Mutating an antibody Fv against a glutaredoxin family protein

The target was a glutaredoxin family protein from Wielerella bovis: MKKSSIMLFISLAMFACSSEVSYKTEDVQALAQSVKAHEITLYGTADCIYCTQAKQWLNQNQFAFTDCDINNNAQCAAQFKHHQGYGTPLIVIQRHGKQHIMRNGFDSDEFLLALQSGK

The starting Fv, with heavy (HC) and light (LC) chains each numbered sequentially: VH: QVQLVQSGPEVKKPGASVKVSCKASGYTITRYYISWVRQAPGQGLEWLGWIDPRNGDTNYAQKFQGRVTMTTDTSTSTASMELRSLRSDDTAVYYCARIIILQLLLDVPHKIIVFYPWGQGTLVTVSS VL: DIQMTQSPVSLSASVGDRVTITCRASQSIGRYLNWYQQKPGRAPKLLIYYASNLATGGPSRFSGRGSETEFSLTISSLQPEDFATYYCQQTDSEPYTFGQGTKLEIK

This is the structural model for those sequences.
């Protein structure tokens, strides 16, 4: 006679509460539709990996922007110095009569908050 | 995606110290200040202070001066808060939060300060 | 220290109601006021900053207004997911103080 052992499985649910996902895709897409290329200027160089990553994020989320190469455009280089740029990318947001400058590289949370702050 | 992940719960006796850690991912920790905020059970939010991870500069709320030390370890992308001489009314959930500063050049010297994102919180229980 | 006083301390309302929560500062803080939403067992989440700017991803039914010492958060049509506690925070001067919270319960 085979005795069947019923194994009681105690499921230990590990609930890791981290910060919530910041944004819905629809909300970012709606914001991107409202933004014009002249409102976002990225100062960078062709061989800058962080510039490439920032542009990839902008393109993936369909944000228009002005790509200002400081090595190949003298006006871009002058503007970069005017904004007291020390490294690339430097991102200038000009919207609703307000200006915000990201001097410490690109961060999507700061970028999205800055786009909202001029209303 | 930016996340702040905190160390697990702590149970302490009065007079002891506790150290809560906050590991940053998805950004370079030296780019932004880290703030600490606590919430006693059933109560509101209380600001403890901030740290600048670039240079270790701190500003503590006067209530916690002399009992709190905030530090960072940039090699592990980790901010820490140590609270000493614990009392039962230090029982709370302790949060880290990233400080984002937005500047509006037309309103210079305006600084719009927001706490975003927050860590999940760390329960510290102080009981005899 | 700047004291932040919220009213009411708790509130019950039905889905679809218009709800207004107020926050008063003990001195003028300009527009340096944020609103946070906190659901049970979760960290606070930024909802409104600089008195009136809706955080990216926040529902459009939320609006903030006010300046100086008197501020309000309005939910135009209450939804079941809006059950939470709401905190105002001043950032005009350190220490960055919070209101005591308003607990919103759905009938």
């Amino acid at each position: 006679m085979k005795k069947s052992s019923i194994m009681l499985f105690i499921s230990l649910a590990m609930f890791a509460c981290s910060s919530e996902v910041s944004y819905k895709t629809e909300d970012v897409q709606a914001l991107a539709q409202s933004v014009k290329a002249h409102e976002i200027t990225l100062y960078g160089t062709a061989d800058c990996i962080y510039c490439t990553q920032a542009k990839q994020w902008l393109n993936q989320n369909q944000f228009a922007f002005t790509d200002c190469d400081i090595n190949n455009n003298a006006q871009c280089a002058a503007q970069f110095k005017h904004h007291q740029g020390y490294g690339t990318p430097l991102i200038v947001i000009q919207r609703h009569g307000k200006q915000h400058i990201m001097r410490n590289g690109f961060d999507s949370d700061e970028f999205l908050l800055a786009l909202q702050s001029g209303k | 995606q930016v996340q702040l992940v905190q160390s697990g719960p702590e149970v302490k006796k009065p007079g002891a110290s506790v150290k809560v850690s906050c590991k940053a991912s998805g950004y370079t920790i030296t780019r932004y200040y880290i703030s600490w905020v606590r919430q006693a059970p059933g109560q509101g939010l209380e600001w403890l202070g901030w740290i600048d991870p670039r240079n270790g500069d701190t500003n503590y709320a006067q209530k916690f001066q002399g009992r709190v030390t905030m530090t960072t370890d940039t090699s592990t992308s980790t901010a820490s808060m140590e609270l000493r001489s614990l009392r039962s009314d230090d029982t709370a959930v302790y949060y880290c939060a990233r400080i984002i500063i937005l500047q509006l050049l037309l309103d210079v010297p305006h600084k719009i300060i927001v706490f975003y994102p927050w860590g999940q919180g760390t329960l510290v229980t102080v009981s005899s | 220290d700047i004291q932040m006083t919220q009213s009411p301390v708790s509130l019950s309302a039905s889905v679809g109601d218009r709800v207004t929560i107020t926050c008063r500062a003990s001195q003028s803080i300009g527009r340096y006021l944020n609103w946070y939403q906190q659901k049970p067992g979760r960290a606070p989440k930024l909802l409104i900053y600089y008195a009136s700017n809706l955080a990216t991803g926040g529902p459009s039914r939320f609006s903030g207004r006010g300046s100086e010492t008197e501020f309000s958060l309005t939910i135009s049509s209450l939804q079941p997911e809006d059950f939470a506690t709401y905190y105002c925070q001043q950032t005009d001067s350190e220490p960055y103080t919070f209101g005591q919270g308003t607990k919103l319960e759905i009938k």

All structures and binding outcomes here were predicted from modeled interfaces, not measured.

1. HC Y116S replaced a CDR-H3 tyrosine that lay against target Tyr23 and Asp109. The mutation was predicted to destabilize the complex, so the starting design remained the running best. Serine made no lasting contact with the target, while HC Ile100 lost target Asp109 and HC Leu105 lost its packing against target Gln99. The small side chain probably could not span the space the ring had filled.

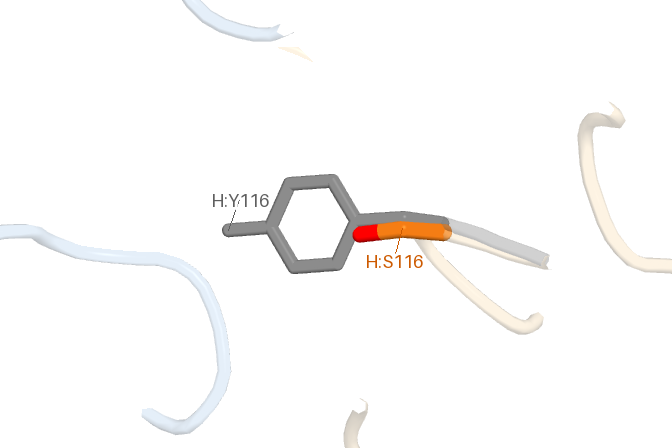
HC Y116S is shown with the old binder laid onto the new pose, the old side chain gray and the new orange; target residues, blue in close-ups, are too distant to appear. Throughout, dashed lines are the polar contacts of just the one model drawn; the text follows the consensus of the predictions, so the two can differ.

2. HC L104F changed a CDR-H3 leucine that rested on target Lys98. It was predicted to stabilize the complex and was carried forward. Phenylalanine kept that contact and also reached target His100 and Ser117, although LC Thr56 lost a hydrogen bond to the backbone of target Leu112. The broad ring likely covered this surface more fully than leucine had.

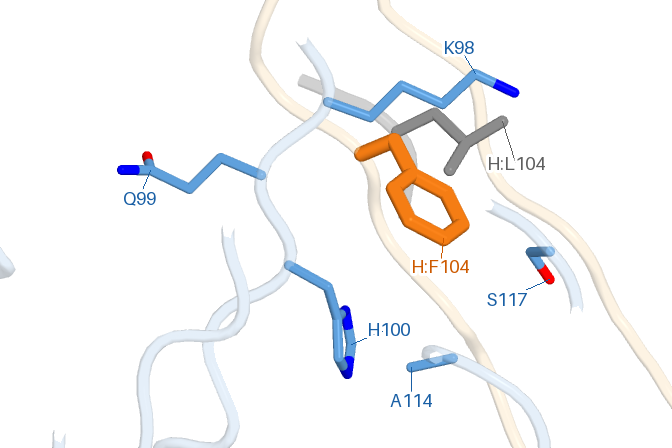
HC L104F is shown with target Lys98, Gln99, His100, Ala114 and Ser117.

3. HC L106A shortened a CDR-H3 leucine that touched target Gln99 in the running best. The prediction was a more stable complex, and this mutant became the running best. Alanine sat against target Lys98, which also gained a hydrogen bond from HC His110. Removing bulk may have let the loop settle around the lysine.

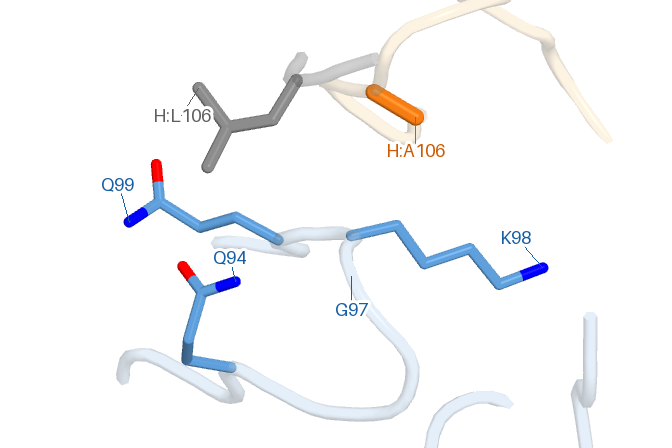
HC L106A is shown with target Gln94, Gly97, Lys98 and Gln99.

4. HC Y32H + HC H110G + LC A55Y altered three loops. HC Tyr32 in CDR-H1 had contacted target Asp107 and Glu110, HC His110 in CDR-H3 had hydrogen-bonded to target Lys98, and LC Ala55 in CDR-L2 had grazed target Gln116. Together the mutations were predicted to destabilize the complex, and they were dropped. HC His32 retained a hydrogen bond to target Glu110 but no longer packed against it, and LC Tyr55 made only marginal contact. Neither HC Gly110 nor HC Ala106 held target Lys98. That loss may have mattered, but no single mutation could be blamed.

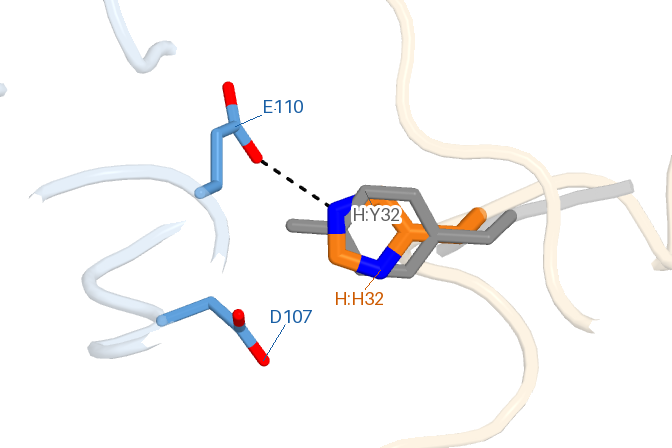
HC Y32H is shown with target Asp107 and Glu110.

5. HC L102N put an amide in place of a CDR-H3 leucine nestled among target His100, Leu113 and Ala114. A large destabilization was predicted, and the running best stood. The mutant could not be placed reliably on the target, so its contacts were unknown. Asparagine is close to leucine in size, which suggested that its polarity was the problem on this largely hydrophobic patch.

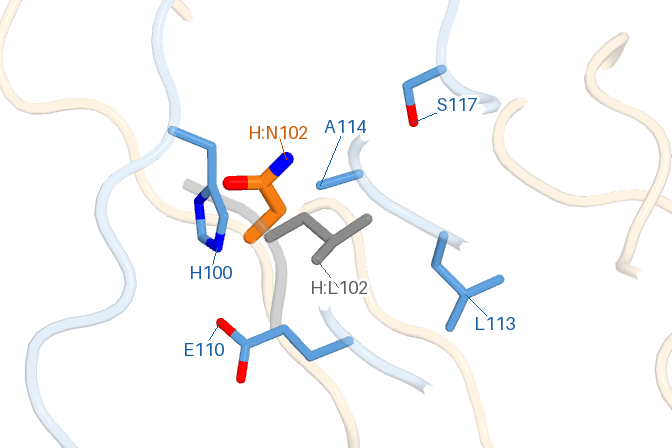
HC L102N, laid onto the earlier pose, is shown with target His100, Glu110, Leu113, Ala114 and Ser117.

6. HC L105T + HC H110E + LC T56N changed CDR-H3 and CDR-L2. HC Leu105 had paired its backbone with that of target Gln99, HC His110 had bonded to target Lys98, and LC Thr56 had brushed target Tyr23, Val28, Leu112 and Gln116. Predicted stability was about the same, and the mutations were not kept. HC Thr105 preserved the pairing and added a hydrogen bond to the same backbone, HC Glu110 formed a salt bridge with target Lys98, and LC Asn56 leaned on target Tyr23. However, LC Leu54 lost its backbone bond to target Gln116, so gains and losses may have cancelled.

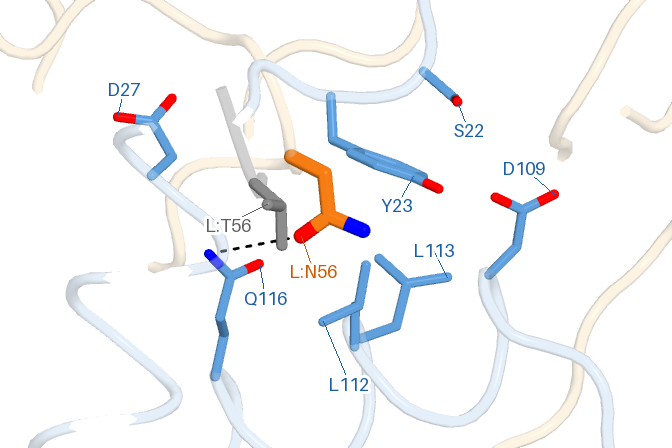
LC T56N is shown with target residues including Tyr23, Leu112 and Gln116.

7. HC R31N replaced a CDR-H1 arginine that lay on target Asn104 and hydrogen-bonded to the backbones of target Asn104 and Phe106. The complex was predicted to be about as stable as before, so arginine stayed. Asparagine kept the packing but neither bond. Those bonds apparently added little, perhaps because water could satisfy the same groups.

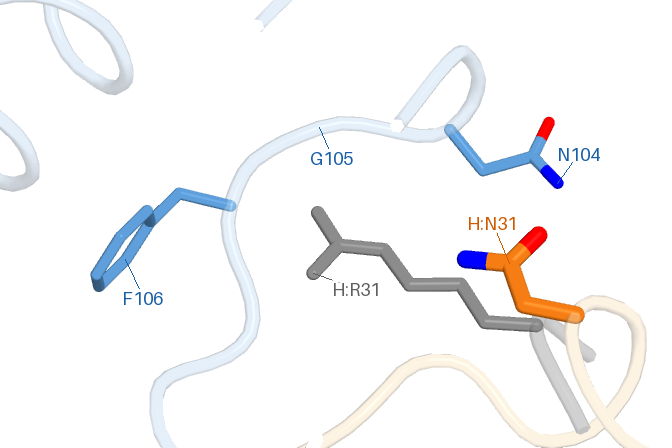
HC R31N is shown with target Asn104, Gly105 and Phe106.

8. LC A55L enlarged the CDR-L2 alanine that only just reached target Gln116. This left predicted stability essentially unchanged and was not adopted. Leucine merely skimmed target Leu113 and Gln116, while neighboring LC Thr56 gained contact with target Val28 and a hydrogen bond to target Gln116. The added hydrophobic surface was probably too little buried to help.

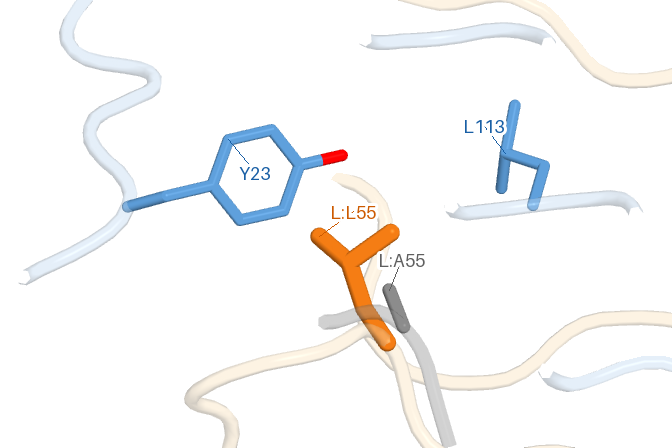
LC A55L is shown with target Tyr23 and Leu113.

9. HC L102E + HC F104I + LC N53R again involved CDR-H3 and CDR-L2. HC Leu102 had contacted target His100, Leu113 and Ala114, HC Phe104 had covered target Lys98, His100, Ala114 and Ser117, and LC Asn53 had lightly touched target Gln116 through Gly118. The set was predicted to destabilize the complex greatly and was discarded. No trustworthy pose emerged. Given the result for HC L102N, a charge on the hydrophobic patch was a plausible cause, though the other mutations could have contributed.

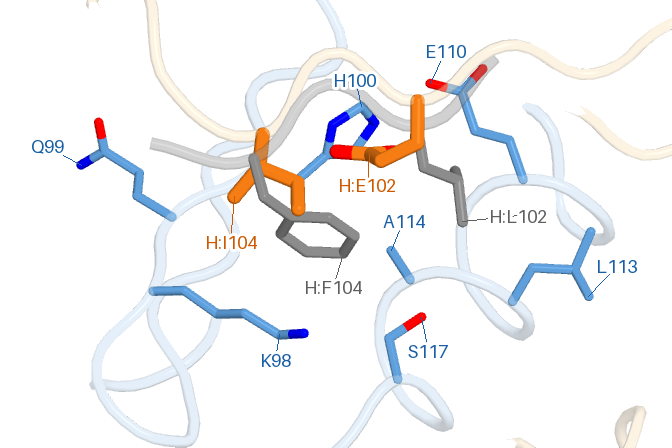
HC L102E + HC F104I, laid onto the earlier pose, are shown with target residues including Lys98, His100, Leu113 and Ala114.

10. HC Q103E added a negative charge to a CDR-H3 residue whose backbone hydrogen-bonded to target His100. Predicted to stabilize the complex, it joined the running best. Glutamate made the same backbone bond and nothing new, so the contacts did not explain the gain. Longer-range attraction to basic target residues was one possibility.

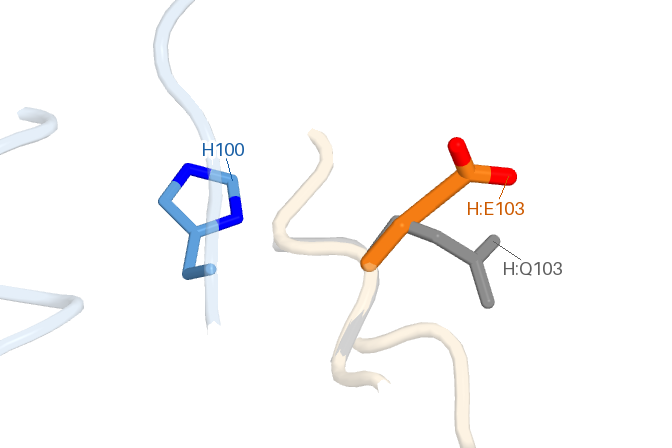
HC Q103E is shown with target His100.

11. HC L102F introduced a ring where the CDR-H3 leucine met target His100, Leu113 and Ala114. The complex was predicted to be far less stable, and leucine was retained. Phenylalanine kept these partners and added target Glu110, but HC Ile100 lost target Leu113 and HC Phe104 lost target Ala114. Although HC Tyr116 and LC Leu46 now touched target Leu113, the larger side chain seemed to have disturbed a close fit. Hydrophobicity alone appeared insufficient here.

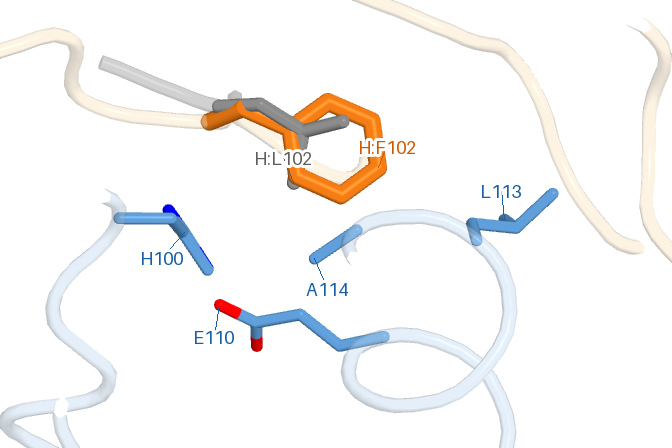
HC L102F is shown with target His100, Glu110, Leu113 and Ala114.

12. HC R98Y exchanged the CDR-H3 arginine that formed salt bridges with target Asp107 and Asp109. It was predicted to destabilize the complex severely and was rejected. Tyrosine found no steady partner, HC Ile100 lost target Leu113, and HC Leu102 lost target Ala114. New backbone hydrogen bonds from the HC N-terminus to target Ser108 and Asp109 did not compensate. The paired aspartates probably needed a positive countercharge.

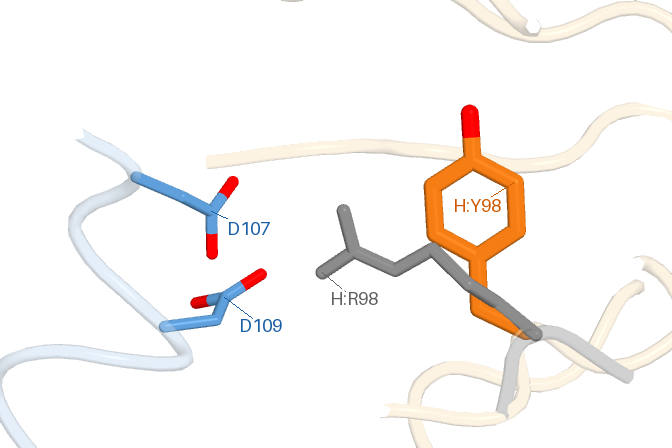
HC R98Y is shown with target Asp107 and Asp109.

13. HC R98Y + HC I112K + HC Y116F all fell within CDR-H3. The arginine had bridged target Asp107 and Asp109, the isoleucine had grazed target Ser117, and the tyrosine had rested on target Asp109. The prediction was a large destabilization, leaving the running best in place. No dependable binding geometry was found. Losing the arginine could have been enough, as the previous mutant suggested, so the other two mutations could not be judged.

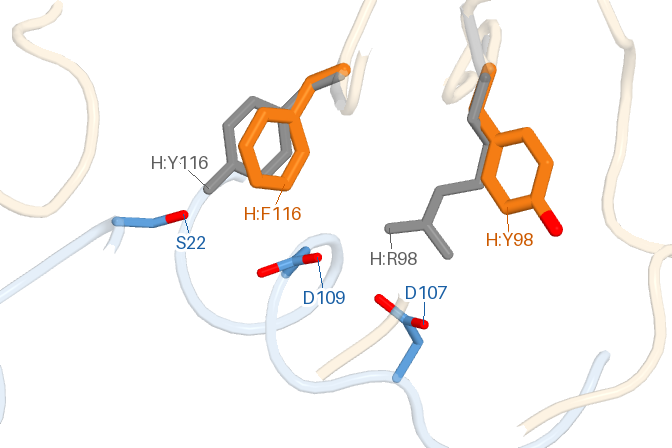
HC R98Y + HC Y116F, laid onto the earlier pose, are shown with target Ser22, Asp107 and Asp109.

14. HC R31N recurred, now alongside HC Glu103, with the CDR-H1 arginine still bonded to the backbones of target Asn104 and Phe106. Once more no appreciable change in stability was predicted, and the running best stayed. This time asparagine kept both the packing and the backbone bond at target Asn104. The position seemed not to require a long, charged side chain.

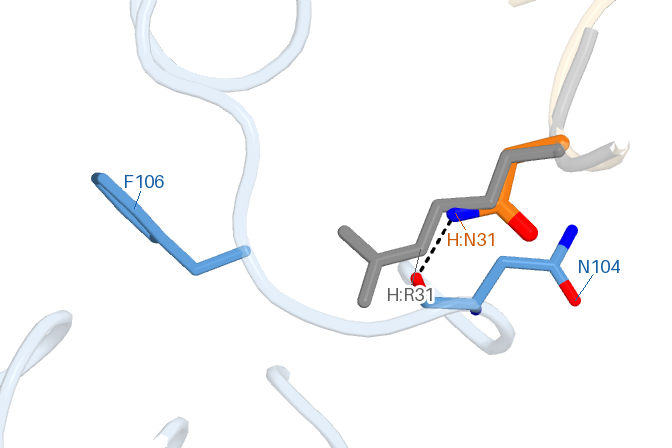
HC R31N is shown with target Asn104 and Phe106.

15. HC R31N + LC N53D + LC A55R combined that CDR-H1 mutation with two in CDR-L2. HC Arg31 had engaged target Asn104 and Phe106, LC Asn53 had packed against and hydrogen-bonded to target Ser117, and LC Ala55 had brushed target Gln116. The trio was predicted to stabilize the complex and was carried forward. HC Asn31 held target Asn104, LC Asp53 kept target Ser117 and added a bond to the backbone of target Gly118, and LC Arg55 only skimmed target Ser22 and Gln116. Elsewhere, HC Phe104 gained target Gln99, and LC Thr56 traded target Leu112 for Val28. Because HC R31N alone had been neutral, the gain likely involved the LC mutations, although neither was tested separately.

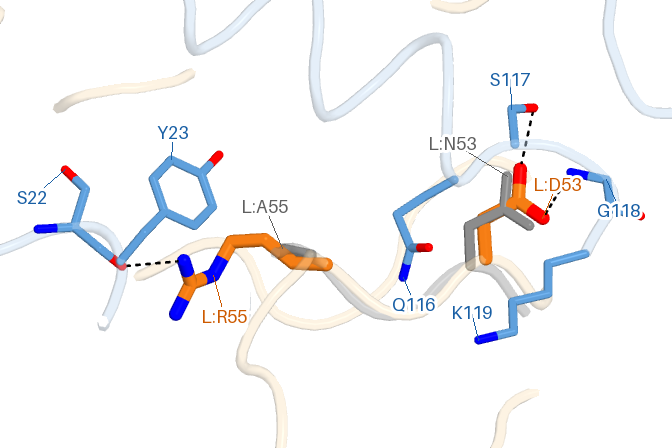
LC N53D + LC A55R are shown with target residues including Ser22, Gln116, Ser117 and Gly118.

The overall best design carried HC R31N + HC Q103E + HC L104F + HC L106A + LC N53D + LC A55R and was predicted to form a far more stable complex than the start: VH: QVQLVQSGPEVKKPGASVKVSCKASGYTITNYYISWVRQAPGQGLEWLGWIDPRNGDTNYAQKFQGRVTMTTDTSTSTASMELRSLRSDDTAVYYCARIIILEFLADVPHKIIVFYPWGQGTLVTVSS VL: DIQMTQSPVSLSASVGDRVTITCRASQSIGRYLNWYQQKPGRAPKLLIYYASDLRTGGPSRFSGRGSETEFSLTISSLQPEDFATYYCQQTDSEPYTFGQGTKLEIK

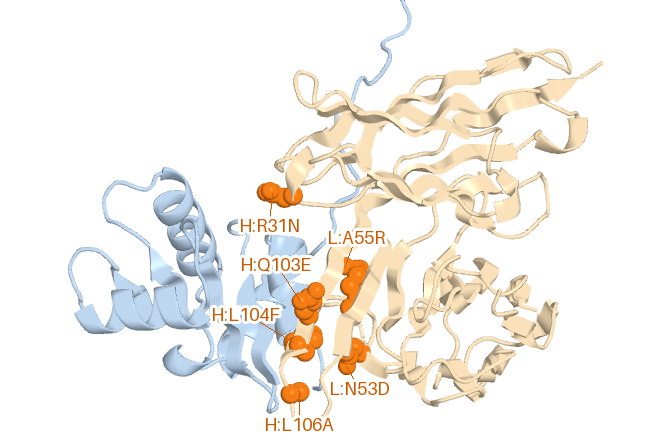
The whole final complex is shown with the target pale blue, the binder pale orange and the side chains that differ from the start as orange spheres.

The predictions favored an interface carried by CDR-H3. They called for a positive HC Arg98 facing target Asp107 and Asp109, a medium-sized aliphatic HC Leu102 against target His100, Leu113 and Ala114, and an aromatic HC Phe104 spanning target Lys98 and Ser117. Around this core they preferred glutamate to glutamine at HC 103, alanine to leucine at HC 106, and tyrosine to serine at HC 116. LC Asp53 and Arg55 were favored only as part of a combination, while HC 31 accepted arginine or asparagine. The changes to avoid, by the same predictions, were a polar or bulkier residue at HC 102, loss of the charge at HC 98 and, less certainly, removal of the HC 110 side chain that held target Lys98.